Designing a minibinder for an Exiguobacterium DUF3139 protein

The target, a DUF3139 domain-containing protein from Exiguobacterium: MKRRVWLTTGLLLLIGAYTLFHIDEAHKRQFLQNYLQEHHALSDSSYSSHASITQFGTMFHVTFNDEPDVMYDFFVKRRDGVMHVVYSFNLEQGHGLRDREFETVNYAILDTLFK

The starting design, a 70-residue minibinder: MIEVEMTIEEFERYLLEDAGDPPELVRVVIRKARNIGPDWAFMARLKDGTLLAVIPDPKNNRAKVYIAPQ

This is the structural model for those sequences.
């Protein structure tokens, strides 16, 4: 009886953690979508994105429909209740047309990410 | 994660020789490091997936680099 209760509790905690993690990723993706729309007039239909987990938080890898060979990297992180988007220059998939545009909005919150 | 303070020349050498990234893209990163003021910082992802955060100090020809390997 005690072992069955512990196993059931452990499974429910894992399901809960998995659910909260994906809700958090979806929330950050929505924030990035709003950011790109508000600051760059880029609709979510003009690009695709996928997320990866890094030591610095959630990174979104964005590929625009008109630049299919370029990948743009964005961190989305919350600090003190405020969401931040940080552009990261991608040395793997090349320098794209939008790098200079995103660079000017890359006002880094490095003390939030590293301190 | 590794925190390293280095000169901008040492940073360029790290990108070219140790990381082996394309020279034309390395030049873009070094230009950022030399031209961004002390209130700015930037991030980069290397070819091998390593993540960098760079806090330049161009007046002193230095930068603090946070290195997070994949």
């Amino acid at each position: 009886m005690k072992r069955r209760v512990w196993l059931t509790t452990g499974l429910l905690l894992l399901i809960g953690a998995y659910t909260l993690f994906h809700i958090d990723e979806a929330h950050k993706r929505q924030f990035l979508q709003n950011y790109l729309q508000e600051h760059h007039a880029l609709s979510d239909s003009s690009y695709s994105s996928h997320a990866s987990i890094t030591q610095f938080g959630t990174m979104f890898h964005v590929t625009f429909n008109d630049e299919p060979d370029v990948m743009y990297d964005f961190f989305v992180k919350r600090r003190d209740g405020v969401m931040h988007v940080v552009y990261s220059f991608n040395l793997e998939q090349g320098h794209g047309l939008r790098d200079r545009e995103f660079e000017t909005v890359n006002y880094a919150i490095l003390d939030t990410l590293f301190k | 994660m590794i925190e390293v303070e280095m000169t901008i020349e040492e940073f360029e050498r790290y990108l070219l020789e140790d990381a082996g990234d394309p020279p034309e893209l390395v030049r873009v990163v070094i230009r950022k490091a030399r031209n961004i003021g002390p209130d700015w910082a930037f991030m980069a992802r290397l070819k091998d997936g390593t993540l960098l955060a760079v806090i330049p100090d161009p007046k002193n020809n230095r930068a603090k680099v946070y290195i997070a390997p994949q």

The site centered on a target strand and the loop after it, including S88, F89 and L91. The binder's second strand paired with this stretch through backbone hydrogen bonds, while its second helix covered F89, L91 and H95. Other binder side chains met the hydrophobic target residues F56, F75, L110 and F114, or the acidic D73, E92, D99 and E103.

Nothing here was measured: the structures were modelled, and every effect on binding was a computed judgment of the predicted interface. Each mutant was made from, and compared with, the best design so far, called the template. Substitutions always refer to the binder.

1. M to L at position 1, with W to I at position 40, made no appreciable difference to the calculation. At the binder's N terminus, L1 kept the target's F56, lost F114 and made a backbone hydrogen bond to Q55. In a loop, I40 gave up the tryptophan's contact with target N106 and only grazed V105 and Y107. Neither substitution was kept.

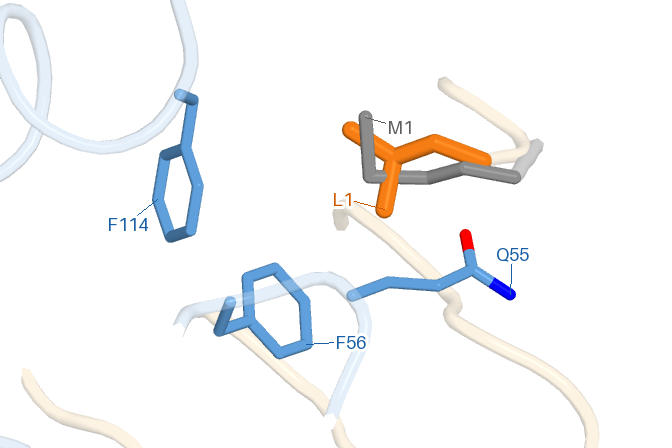
M to L at position 1 near target Q55, F56 and F114, with the old side chain gray, the new one orange and target residues blue. The close-ups each come from a single predicted structure, whose polar contacts are dashed; only those that persist from model to model count as bonds in the text.

2. R to Y at position 45 and L to F at position 51 were disfavored together. In the template, R45 on the second strand formed salt bridges with target D73 and E92, and L51 on the third lay against T54, F56 and F75. The mutant could not be placed reliably, so lost charge and added bulk were both possible causes. The template stood.

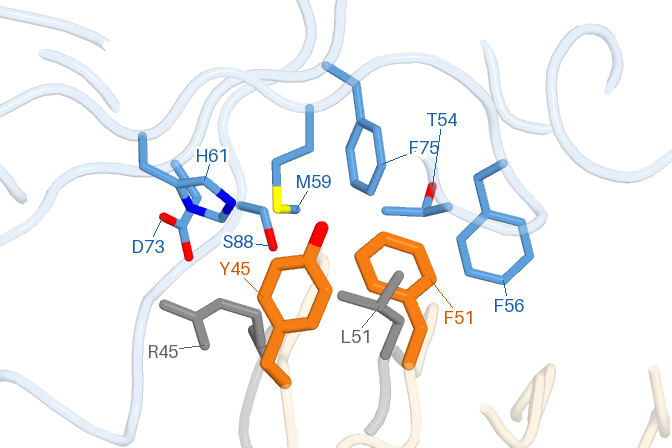
R to Y at position 45 and L to F at position 51, laid onto the template's pose, with target F56, D73 and F75.

3. A to F at position 53, plus P to N at position 69, left predicted binding about level. The new ring on the third strand reached target L110 as well as F114, but binder Y66 lost F114, and the loop residue N69 no longer hydrogen-bonded to Q55. Gains and losses may have cancelled, and the pair was dropped.

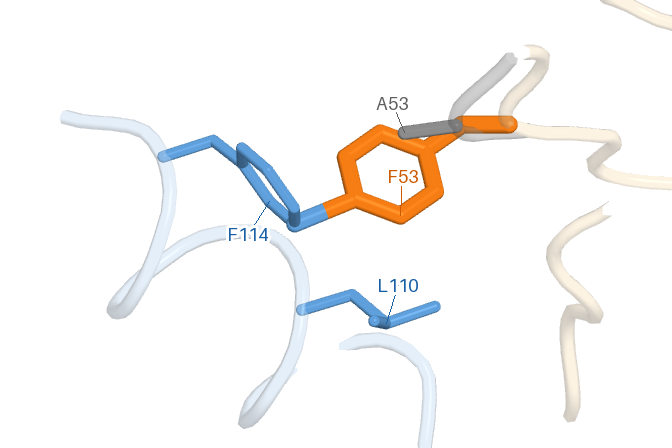
A to F at position 53, with target L110 and F114.

4. R to Y at position 45, on its own, was expected to hurt and was not kept. Tyrosine preserved the strand pairing with target F89 and L91 and the contact with M59, and added a backbone hydrogen bond to S88. However, both salt bridges disappeared, suggesting that a neutral ring was a poor substitute for a positive charge beside D73 and E92.

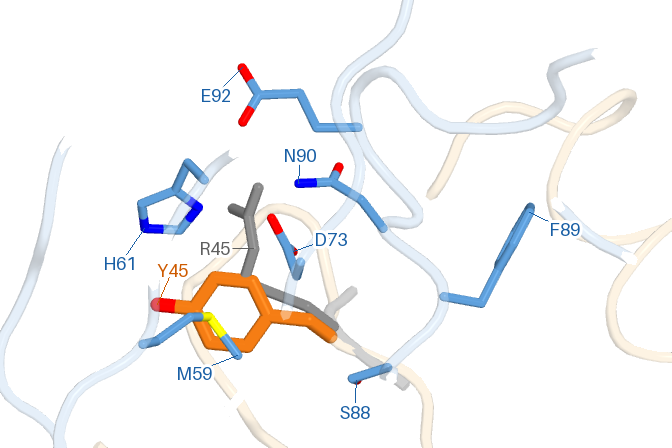
R to Y at position 45, with target M59, D73 and E92.

5. The calculation strongly disfavored R to I at position 45 combined with K to H at position 47. No dependable bound structure emerged. The loop residue K47 had only skimmed target L91 and E92, so losing the arginine's salt bridges was the likelier cause, although the pair weakened two positive charges at once. It was discarded.

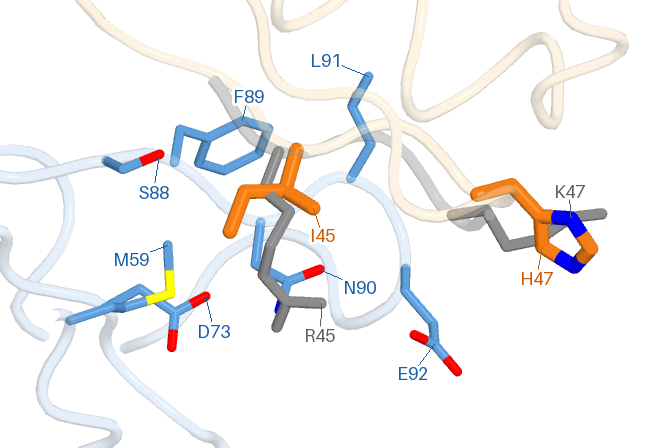
R to I at position 45 and K to H at position 47, with target D73, L91 and E92.

6. L to F at position 46 and P to V at position 69 came out roughly neutral. On the second strand, F46 met target L91 just as leucine had, and V69 kept the backbone hydrogen bond to Q55. Binder F42 gained a contact with F89, while the helix lost some with F89, L91 and D99. The template was unchanged.

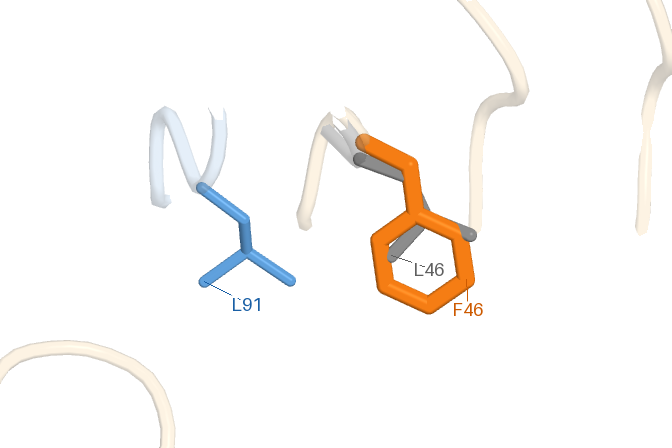
L to F at position 46, with target L91.

7. D to E at position 21, with L to V at position 51, was disfavored. The longer E21 reached from its loop to target L91, but the shorter V51 lost T54, and binder L25 slipped off F89 and H95. Thinner hydrophobic coverage may have been the cost, though neither substitution could be singled out. Both were left behind.

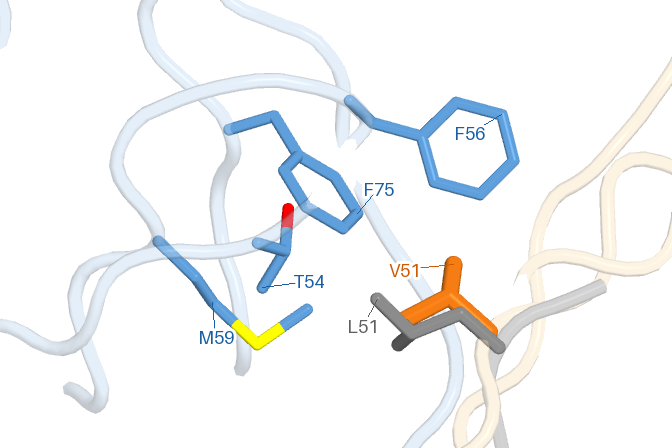
L to V at position 51, with target T54, F56 and F75.

8. A to Q at position 44 and A to W at position 68 were expected to hurt badly, and were dropped. A44 had sat in the pairing strand, its backbone hydrogen-bonded to target S88, and A68 in a loop against F56. The mutant's placement was uncertain, perhaps because one or both positions lacked room for a large side chain.

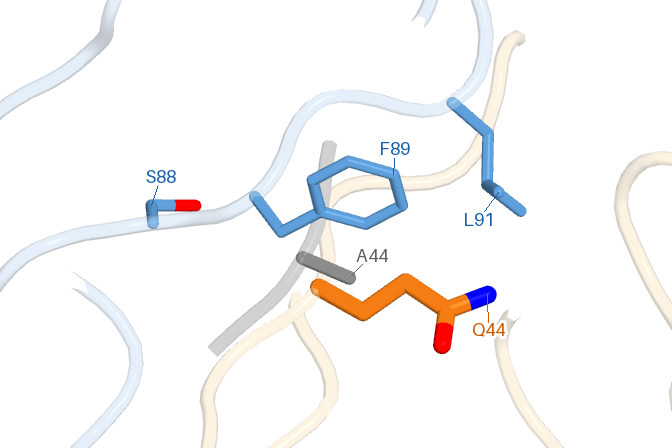
A to Q at position 44, with target S88, F89 and L91.

9. W to R at position 40 was favored, and this mutant became the template. The tryptophan's contact with target N106 gave way to a light touch on Y107, with no new salt bridge. Elsewhere, binder M43 gained F114, while L51 lost F75 and Y66 lost F114. These contacts did not explain the improvement.

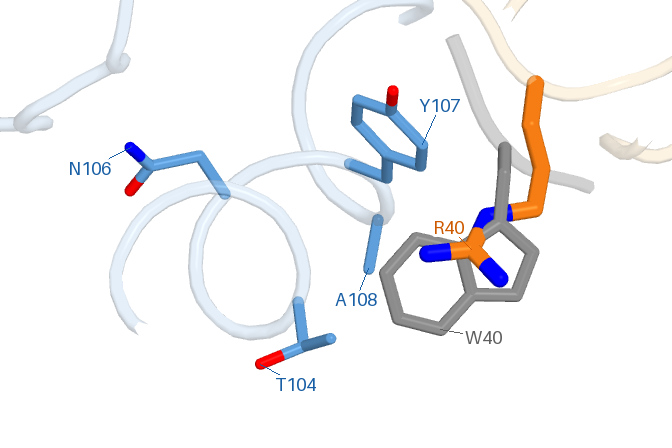
W to R at position 40, with target N106 and Y107.

10. R to F at position 45, together with A to P at position 53, was heavily disfavored and set aside. The bound arrangement could not be predicted with confidence. Phenylalanine could not replace the arginine's salt bridge to target D73. Proline, which lacks a backbone NH, may also have disrupted the third strand where A53 had met F114.

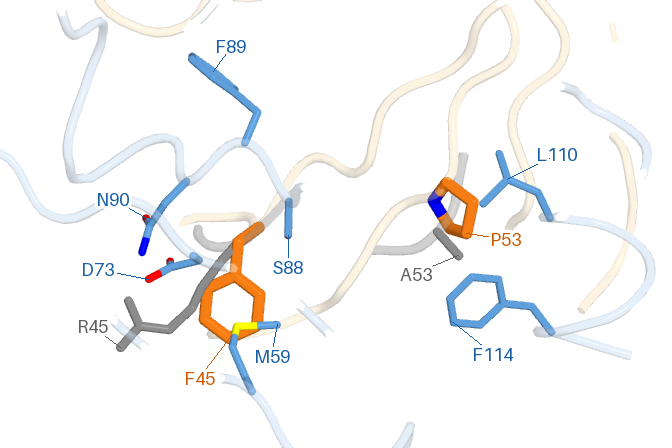
R to F at position 45 and A to P at position 53, with target D73, L110 and F114.

11. F to Y at position 42 was expected to hurt, so phenylalanine stayed. Both rings on the second strand merely brushed target L110, and the only new contact was between binder L25 and target G94. The interface offered no clear reason for the penalty.

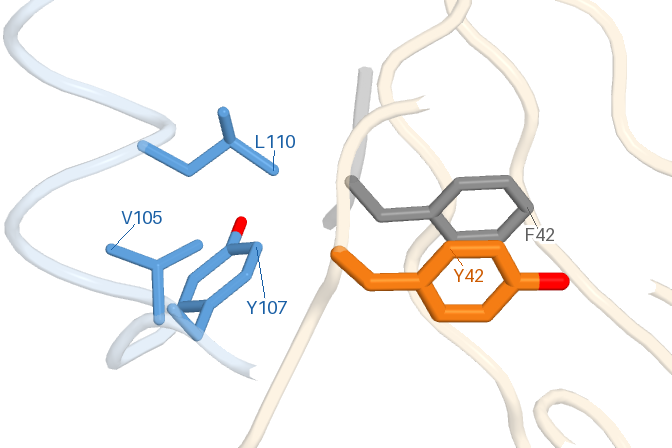
F to Y at position 42, with target V105, Y107 and L110.

12. The calculation favored M to Y at position 43 with L to I at position 52, and both entered the template. Y43 kept the strand pairing with target F89 and contacts with V86 and S88, trading F56, L110 and F114 for L113. On the third strand, I52 just reached F114, where leucine had made no lasting contact. Binder I36 also gained E103, and L51 regained F75. The ring may have suited this largely hydrophobic patch, but it was not tested alone.

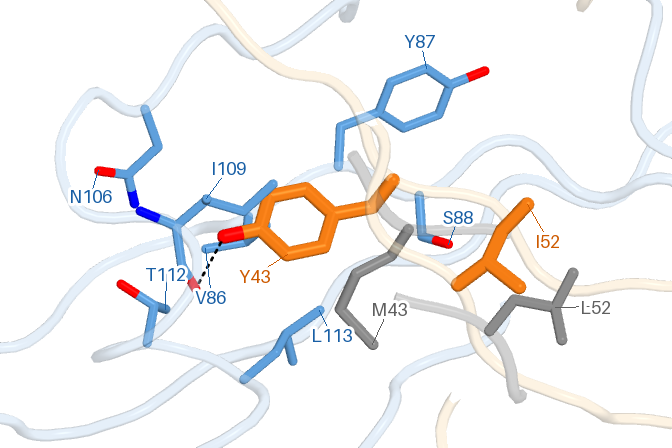
M to Y at position 43 and L to I at position 52, with target V86, S88 and L113.

13. A to W at position 44, paired with A to D at position 68, was strongly disfavored and not retained. No trustworthy complex was predicted. Tryptophan may have crowded the strand pairing at target S88, and aspartate put a charge where alanine had faced F56 and F114. Either could have been responsible.

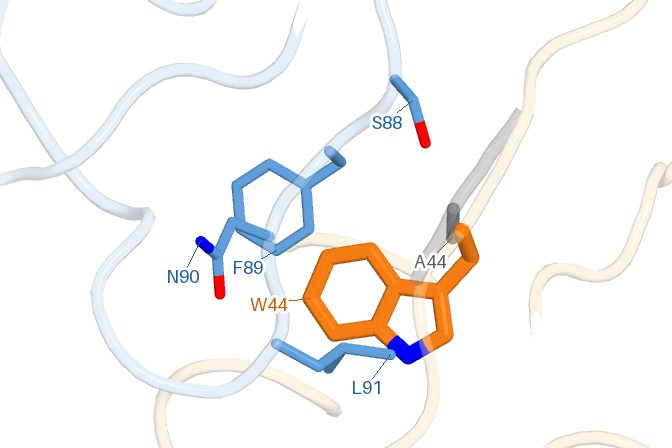
A to W at position 44, laid onto the template's pose, with target S88, F89 and L91.

14. L to M at position 25 and V to W at position 54 were expected to weaken binding. In the helix, M25 kept target F89, L91 and H95 and exchanged E92 for Q93 and G94, while binder I36 lost E103. Position 54 stayed clear of the target, so any harm from tryptophan was probably indirect, through the binder's own fold. The template remained.

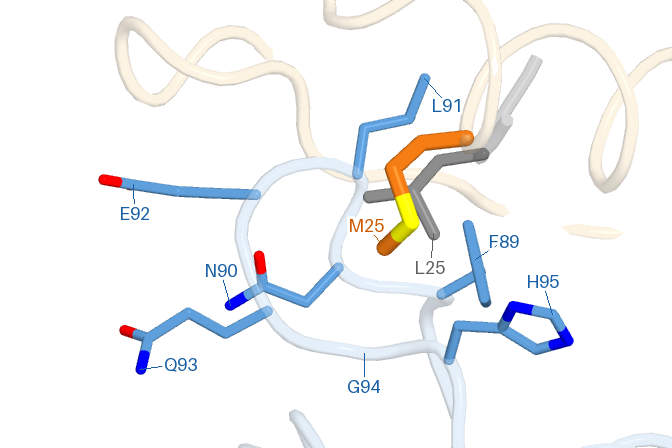
L to M at position 25, with target F89, L91, Q93, G94 and H95.

15. N to E at position 35, with G to P at position 37, was expected to help and gave a new template. Neither original residue had held a steady target contact. Now P37, in the loop after the helix, rested against target Y107, which E35 lightly touched. Binder R31 gained a salt bridge to E103 and Y43 gained F56 and F75, although contacts from I36, L51 and P69 were lost. Proline may have stiffened the loop while offering a surface to the aromatic ring, but the credit belonged to the pair.

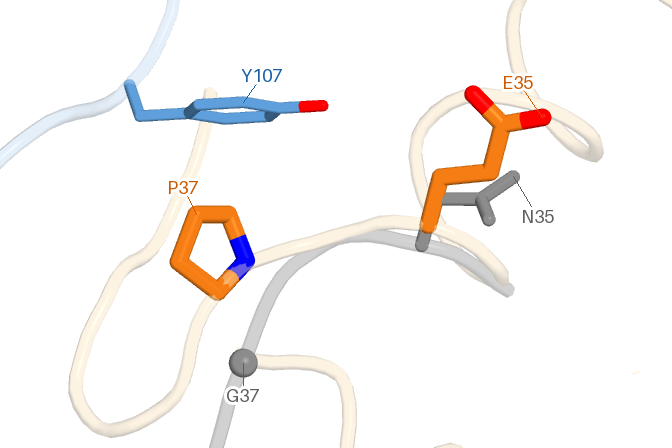
N to E at position 35 and G to P at position 37 near target Y107, with the old binder laid onto the new pose.

16. R to Q at position 31 and P to M at position 37 were sharply disfavored and not adopted. Q31 in the helix lost the salt bridge to target E103, and M37 lost Y107. Binder K32 ended up near the like-charged target R100, and contacts with F56, F89 and L91 thinned. The lost salt bridge and proline contact probably mattered, though their shares were not separated.

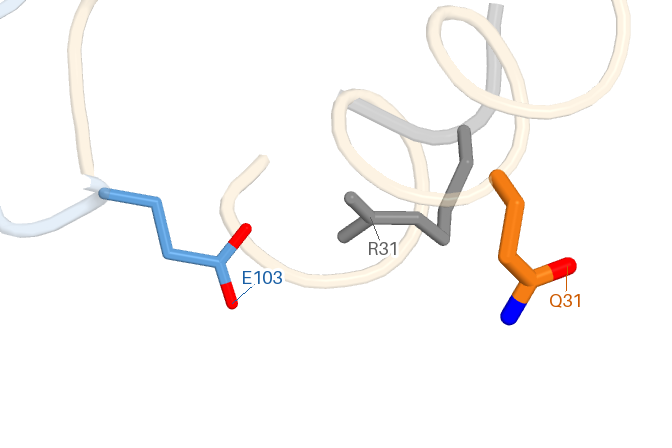
R to Q at position 31, with target E103.

The best design was mutant 15, carrying N to E at position 35, G to P at position 37, W to R at position 40, M to Y at position 43 and L to I at position 52. Its interface was confidently modelled, and it was predicted to bind far better than the start.

Its sequence: MIEVEMTIEEFERYLLEDAGDPPELVRVVIRKAREIPPDRAFYARLKDGTLIAVIPDPKNNRAKVYIAPQ

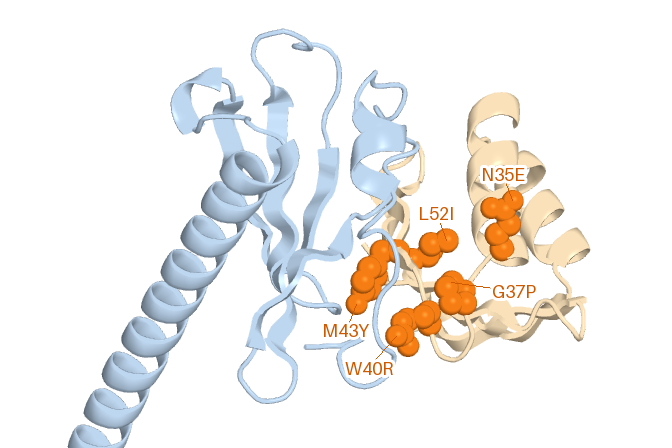
The final complex, with the target pale blue, the binder pale orange and side chains that differ from the start as orange spheres.

The predictions favored a binder strand paired with target F89 and L91, carrying arginine at position 45 to meet D73 and E92. The best design put tyrosine at position 43, among target F56, F75, V86 and L113 and hydrogen-bonded to K77, with hydrophobic L51, A53, I55, Y66 and A68 covering the surrounding patch. Its helix offered nonpolar L25, V28 and V29 to target F89, and positive R31 and K32 to E103. Target Y107 was met by a loop with proline at position 37 and arginine at position 40, the latter favored over tryptophan.

The calculations argued most clearly against uncharged replacements at position 45, and also against tyrosine at position 42. With less certainty, since the substitutions came in pairs, they discouraged enlarging the alanines at positions 44 and 68, resizing L51, or giving up R31 and P37.